Student: The target is a Dabb family protein from Verrucomicrobiota: MPRVKHIAFFKFKADRTPEQIAGVWRVIEDLPKRIPGILDLTWGVNNSTEGLSQGFTHSFVMLFESVAARDAYLPHPIHQEAVGLVVPHLESVVVCDHEV

The starting minibinder is: GHHSGLSPRDAARLFGILFYLRFRFANGMASRKEVIKQLEKAAEKYGDDVYELVEEVKANDSKEAILEALRELQDKYEDAAEEYYRLLQAQ

The two are predicted to dock like this:
Amino acid sequence: MPRVKHIAFFKFKADRTPEQIAGVWRVIEDLPKRIPGILDLTWGVNNSTEGLSQGFTHSFVMLFESVAARDAYLPHPIHQEAVGLVVPHLESVVVCDHEV
Amino acid sequence: GHHSGLSPRDAARLFGILFYLRFRFANGMASRKEVIKQLEKAAEKYGDDVYELVEEVKANDSKEAILEALRELQDKYEDAAEEYYRLLQAQ
């Protein structure tokens, strides 16, 4: 069964402090522990020098064991809760999902 | 009333539900009928404010009006969701 990478790029609201941003990542880091089917999560601060970042400062890559696991994640109550905790801090988000 | 009556945790969950419904409906990924179904499910868990939204959506055929109603309820719960965020950061 193909695995799925769920990739998100975050642009935070301009007035968010480093402490507020760190809190967002604590919420996201906790998701693999609470939601089944997440095999791995990595995230980081964008250090690209190419000038193609469009103001996006952070990204994560979440690896799901299957398409079905990714589909179950979206309506999961813990994910819905995380969206409510994270999205108010974002100016914008771009998402790309693909099979691997 | 003038405040949600939901716990901060439930407000965060409801905020997340409304965020996705807004974007899926706006982008043609969900129909008005699907929005109503999802809101009815949420109303059974989260109560009267969501039931009021269900009735408003049922009474309205305008995409723009439906999106505004979803946004207004989402905004109502933003402060409570932020309260839950702050409580988690204090741990």

Tutor: Every structure and effect we discuss comes from computed predictions, and real binding may differ.

Student: Up, down or flat: what does the binder mutation L88F do to predicted binding?

Tutor: Down, sharply, from the starting design, which is our reference. L88, on the binder's fourth helix, rests against target L85. With phenylalanine, the binder can no longer be placed reliably, so the rigid ring may be too bulky here.

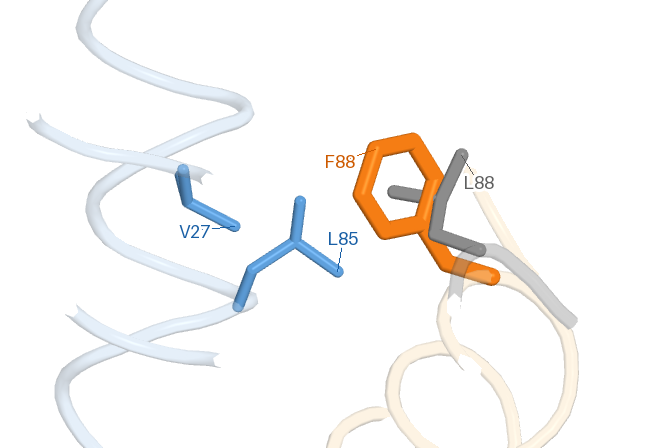
L88F near target V27 and L85, with the old side chain gray, the new one orange and target residues blue. These views use one predicted model apiece and draw its polar contacts as dashes; only those that persist from model to model count as bonds in the text.

Student: Give a verdict on F19N: tighter, looser or the same?

Tutor: Much looser, by prediction. F19, on the binder's first helix, covers target V83 and V87. The mutant has no dependable binding position, probably because a small polar amide is a poor cover for these hydrophobic valines.

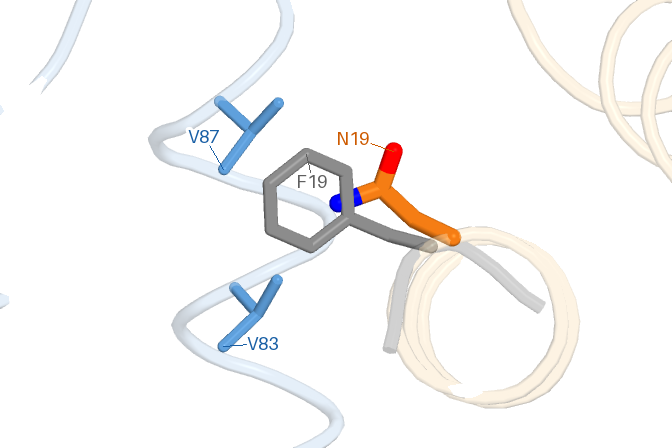
F19N laid onto the earlier design's pose, near target V83 and V87.

Student: Is predicted binding lower or higher after Y84F?

Tutor: Far lower. Binder Y84 lies against target E81 and L85 and hydrogen-bonds to E81. Phenylalanine keeps the packing but lacks the hydroxyl for that bond, and binder E82 also loses its hydrogen bond to target H89. The hydroxyl seems to be an important anchor.

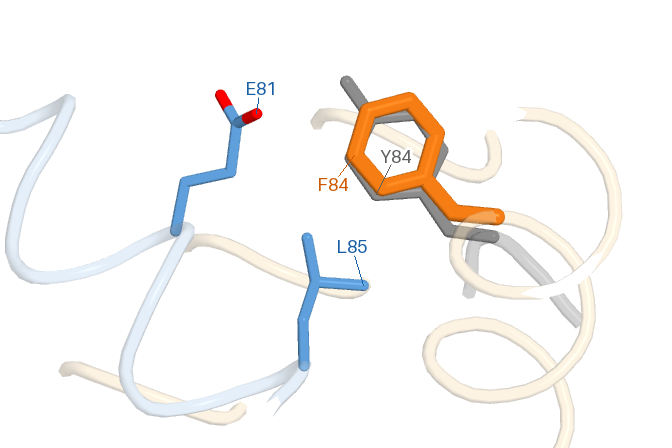
Y84F beside target E81 and L85.

Student: I need a binder at least as good as the reference. Does F19G with Y20L clear that bar?

Tutor: No, it is predicted to fall far short. Binder F19 covers target V83 and V87, while Y20 touches H79 and V83. With both rings gone, the docking becomes uncertain. Glycine removes a hydrophobic side chain and tends to loosen helices, but the two effects can't be separated.

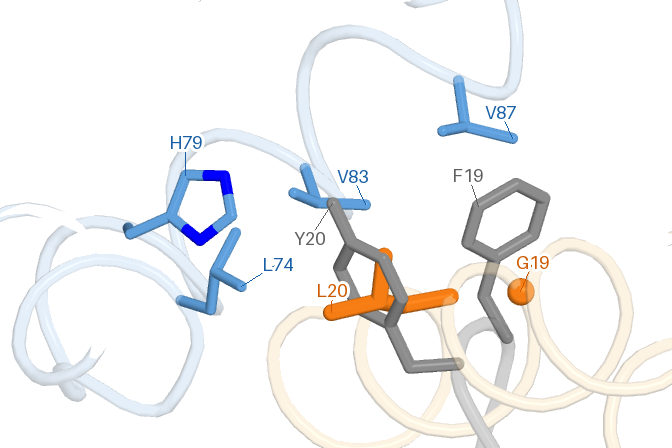
F19G and Y20L near target L74, H79, V83 and V87.

Student: I'm deciding whether to order A12K with Y85L. Should it bind better or worse?

Tutor: Much worse, in the model, with no convincing fit. Binder A12 sits against target G84. Binder Y85 lies over target G23, L85 and H89 and hydrogen-bonds to the backbone of Q20 and V24. Lysine may crowd the first site, or leucine may underfill the second.

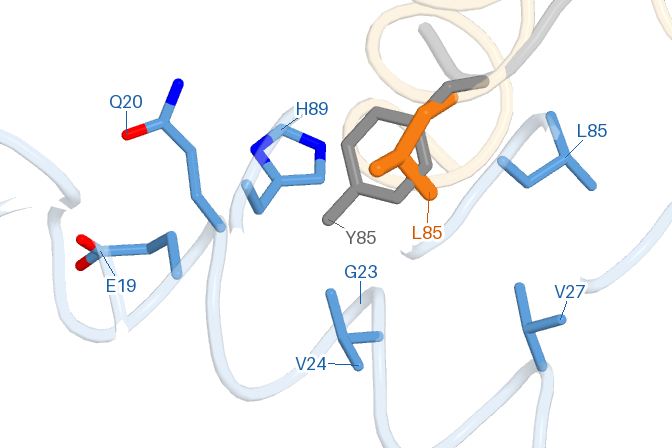
Y85L among target Q20, G23, V24, L85 and H89.

Student: Does R13F with E82Q send binding up, down or nowhere?

Tutor: Predicted binding goes far down. Binder R13 touches target P77 and forms a salt bridge with E81, and binder E82 hydrogen-bonds to target H89. The mutant loses both charges and adds a bulky ring. Its placement is too uncertain to show which change matters.

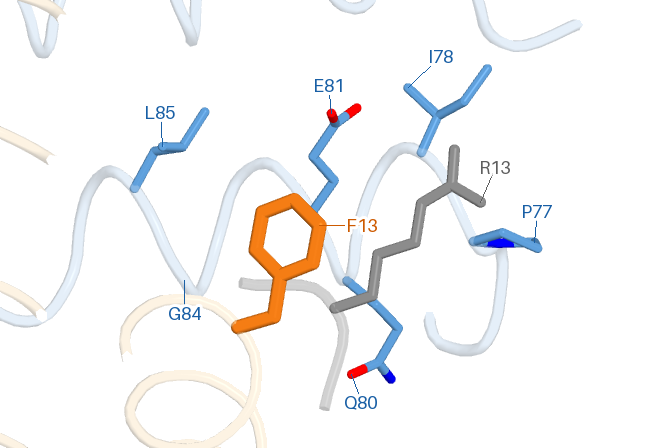
R13F near target P77, Q80 and E81.

Student: Tighter, looser or the same with Y20I?

Tutor: Tighter, the prediction says. Where the binder's tyrosine leans on target H79 and V83, isoleucine meets target L74. A smaller side chain may settle more easily at this spot. Y20I becomes the reference.

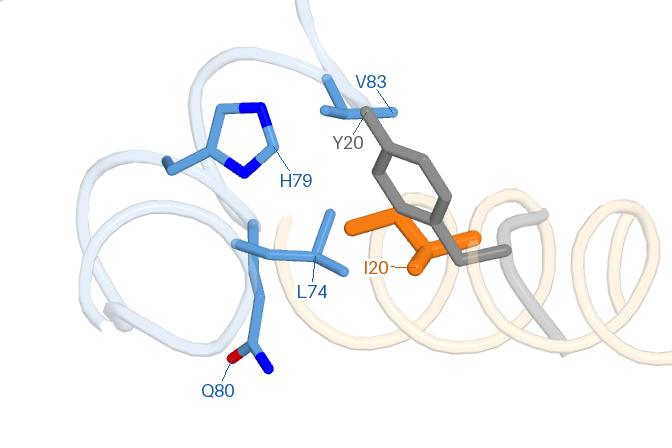
Y20I near target L74, H79 and V83.

Student: Is binding lower or higher after adding R13I and Y85F?

Tutor: Higher, as modelled. Binder I13 still touches target E81, without the salt bridge. Binder F85 gives up the backbone hydrogen bonds but keeps its packing with target G23, V24, L85 and H89 and extends it to Q20. Binder E82 also gains a salt bridge to target R16. This patch may suit a purely hydrophobic ring, though neither mutation can be credited alone. Both join Y20I in the reference.

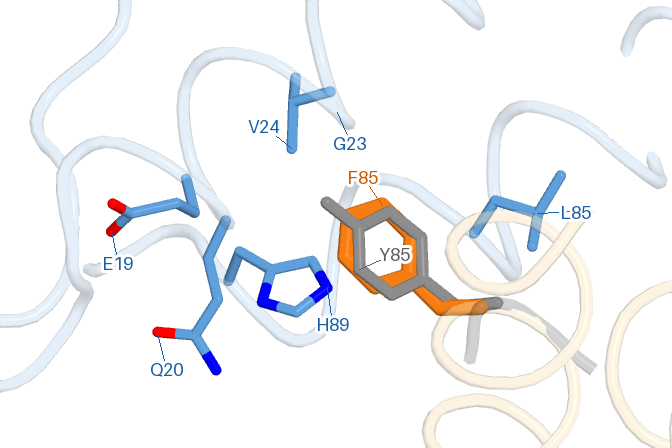
Y85F among target Q20, G23, V24, L85 and H89.

Student: Does A12W at least match that reference?

Tutor: No, it is expected to miss by a wide margin. Binder A12 faces target G84, and glycine's lack of a side chain lets helices approach closely. Tryptophan probably wedges them apart, which would explain why no reliable complex emerges.

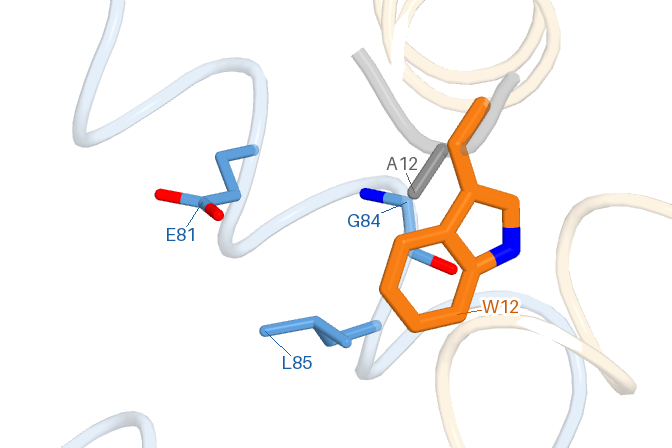
A12W near target E81, G84 and L85.

Student: If I order F19Y, should I expect better or worse binding?

Tutor: Neither; the prediction is about the same. Tyrosine covers target V83 and V87 just as phenylalanine does. Given the asparagine result, the binder seems to need a broad hydrophobic face here, with room for a hydroxyl. The reference keeps F19.

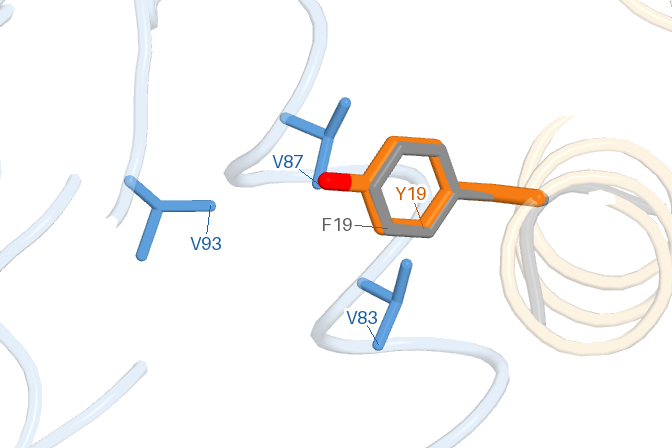
F19Y beside target V83, V87 and V93.

Student: Up, down or flat for I13R with F15Y?

Tutor: Flat, by prediction, so neither is kept. Binder R13 restores the salt bridge to target E81, and Y15 lies across target G84, V87 and P88 as F15 does. Unless the effects cancel, that salt bridge adds little, which hints that F85 drove the earlier gain.

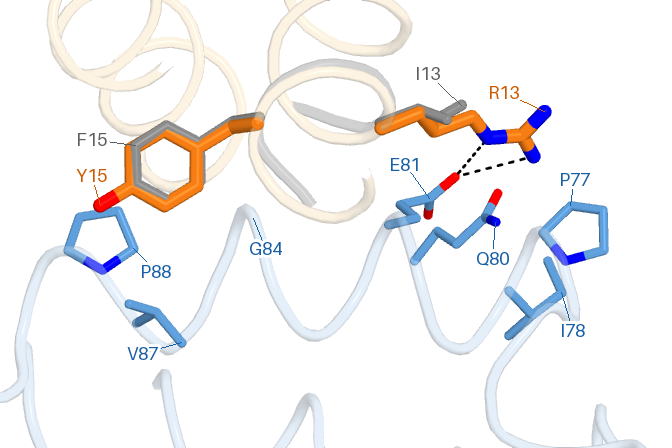
I13R and F15Y near target E81, G84, V87 and P88.

Student: What is the verdict on I17N with F85S?

Tutor: Far looser in the model, with no settled position on the target. Binder I17 rests on target Q80, and F85 spans target Q20, G23, V24, L85 and H89. Both become smaller and polar, so lost hydrophobic packing is a likely cause, at either site or both.

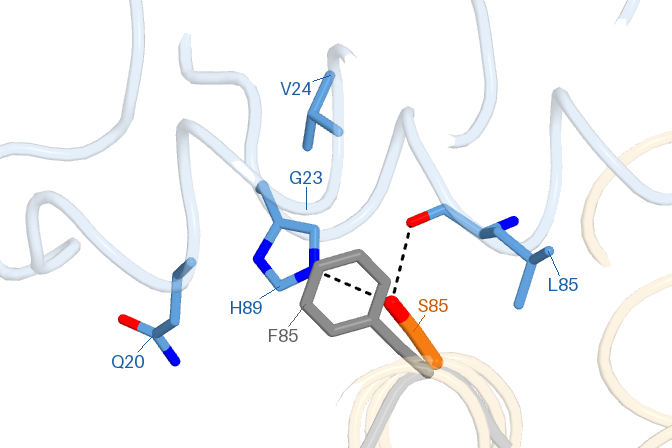
F85S among target Q20, G23, V24, L85 and H89.

Student: Is binding lower or higher after I17L?

Tutor: Neither; computed binding is essentially the same. Leucine rests on target Q80 as isoleucine does, so this contact appears indifferent to where the side chain branches. I17 stays.

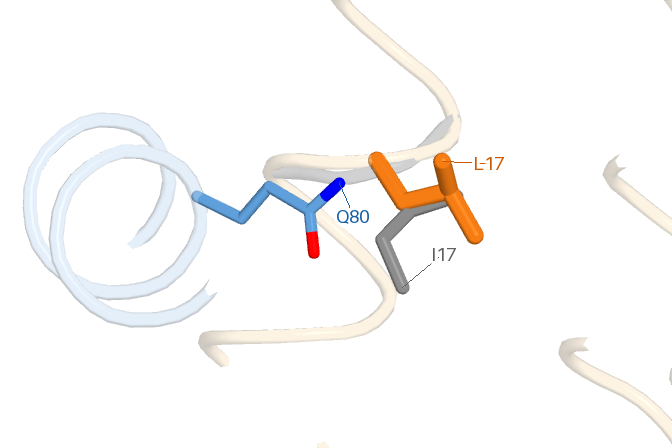
I17L beside target Q80.

Student: Is I20N at least as good as the reference?

Tutor: Yes, it roughly matches it in the prediction. Binder I20 contacts target L74, whereas asparagine only grazes L74 and V83. That suggests Y20I helped more by removing tyrosine's bulk than by adding a hydrophobic contact. The reference keeps I20.

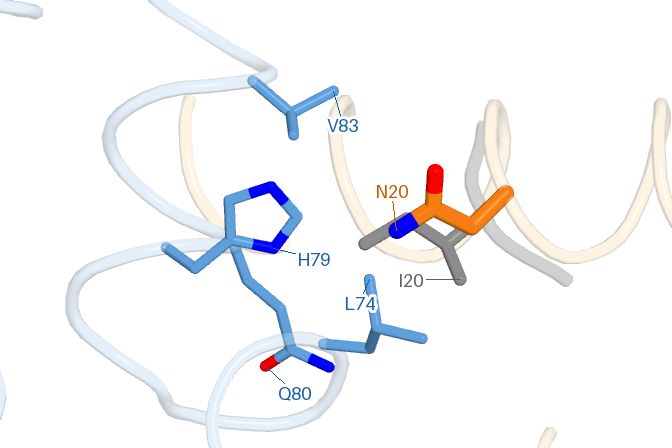
I20N near target L74, H79 and V83.

Student: Would G16S with I20L be a better or worse one to order?

Tutor: Much worse, going by predicted binding, and its docking is unresolved. Binder G16 just brushes target Q80, V83 and G84, while I20 meets L74. Since position 20 accepts asparagine, I suspect serine lacks room at 16. But leucine at 20 appears only in paired mutants, both poor, so it can't be cleared.

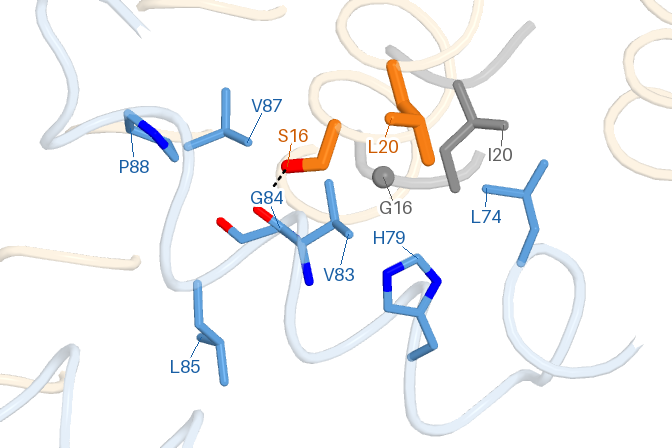
G16S and I20L near target L74, H79, V83 and G84.

Student: Up, down or flat with A81D?

Tutor: Predicted binding is steeply down. Binder A81 makes only glancing contact with target G84, L85 and P88. Aspartate hydrogen-bonds to target H89, but the binder shifts. Its I13, F19 and I20 gain contacts with target L85, P88 and V87 respectively, while its A12 leaves target G84 and its F15 leaves G84 and V87. A charge probably fits badly in this largely nonpolar spot, and the new contacts don't compensate.

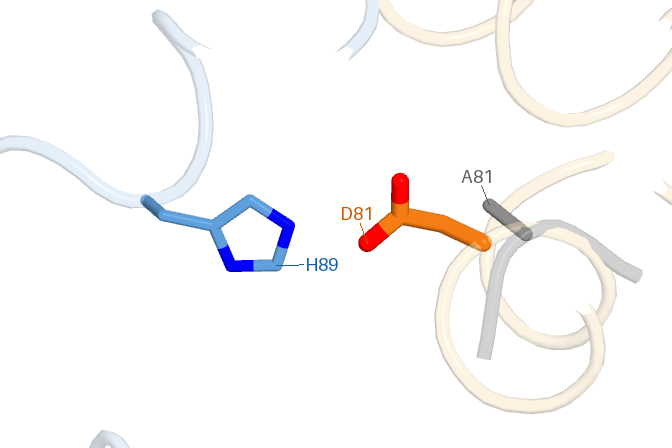
A81D near target H89, with the old binder laid onto the new pose.

Student: Tighter, looser or the same with I13V?

Tutor: The same, as modelled. The shorter valine still reaches target E81, so isoleucine's extra carbon seems to add little. I13 remains.

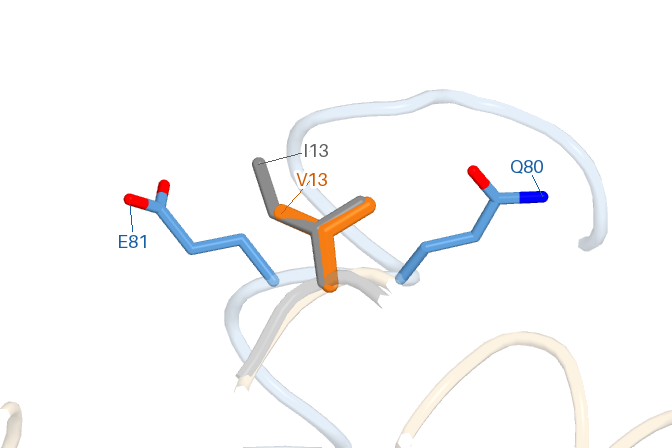
I13V beside target Q80 and E81.

Student: Is binding lower or higher after L88M with Q89M?

Tutor: Neither; it is predicted to stay about level. Binder M88 has only a faint hold on target L85, compared with leucine. Binder M89 still touches target G23 but loses glutamine's hydrogen bond to R26, and binder F15 slips off target G84. The contacts don't explain why these losses cost so little. Neither mutation is kept.

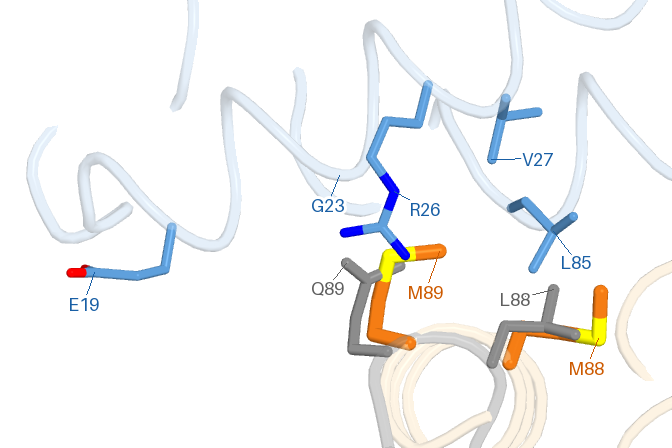
L88M and Q89M near target G23, R26 and L85.

Student: Does G16P hold its own against the reference?

Tutor: No, its predicted binding falls far short, and no trustworthy arrangement appears. Binder G16 skims target Q80, V83 and G84. Proline adds bulk there and cannot donate a backbone hydrogen bond, so it may both crowd the target and kink the binder's first helix.

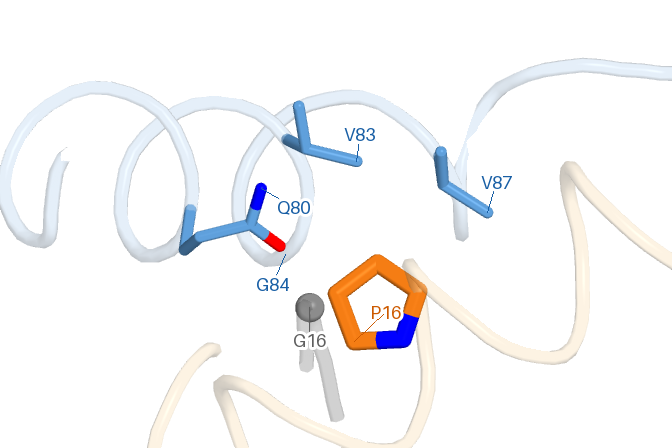
G16P near target Q80, V83, G84 and V87.

Student: Which design comes out best overall?

Tutor: The one carrying R13I, Y20I and Y85F, which has a confidently modelled interface and is predicted to bind far better than the start: GHHSGLSPRDAAILFGILFILRFRFANGMASRKEVIKQLEKAAEKYGDDVYELVEEVKANDSKEAILEALRELQDKYEDAAEEYFRLLQAQ

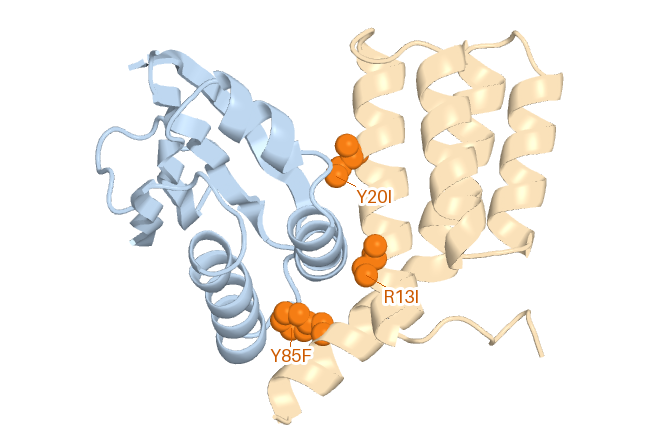
The final complex, with the target pale blue, the binder pale orange and side chains that differ from the start as orange spheres.

Student: So what does this target want from a binder?

Tutor: The predictions favor close, mostly hydrophobic packing by the binder's first and fourth helices. On the first, they favor aromatic rings at 15 and 19, covering target V83, G84, V87 and P88, and very small residues at 12 and 16, near target G84. Isoleucine or leucine suits 17, against target Q80. Position 20 does better with isoleucine or asparagine than tyrosine, and 13 accepts isoleucine, valine or apparently arginine.

On the fourth helix, they favor alanine at 81, tyrosine at 84 for its hydrogen bond to target E81, phenylalanine at 85 between target Q20 and H89, and leucine or perhaps methionine at 88. Binder R9, E78 and E82 add salt bridges to target E81, K13 and R16 respectively, though none is tested alone.

The changes to avoid, by these predictions, are bulk at binder positions 12 and 88, proline and possibly serine at 16, aspartate at 81, loss of the hydroxyl at 84, and loss of the ring at 19 or, probably, 85.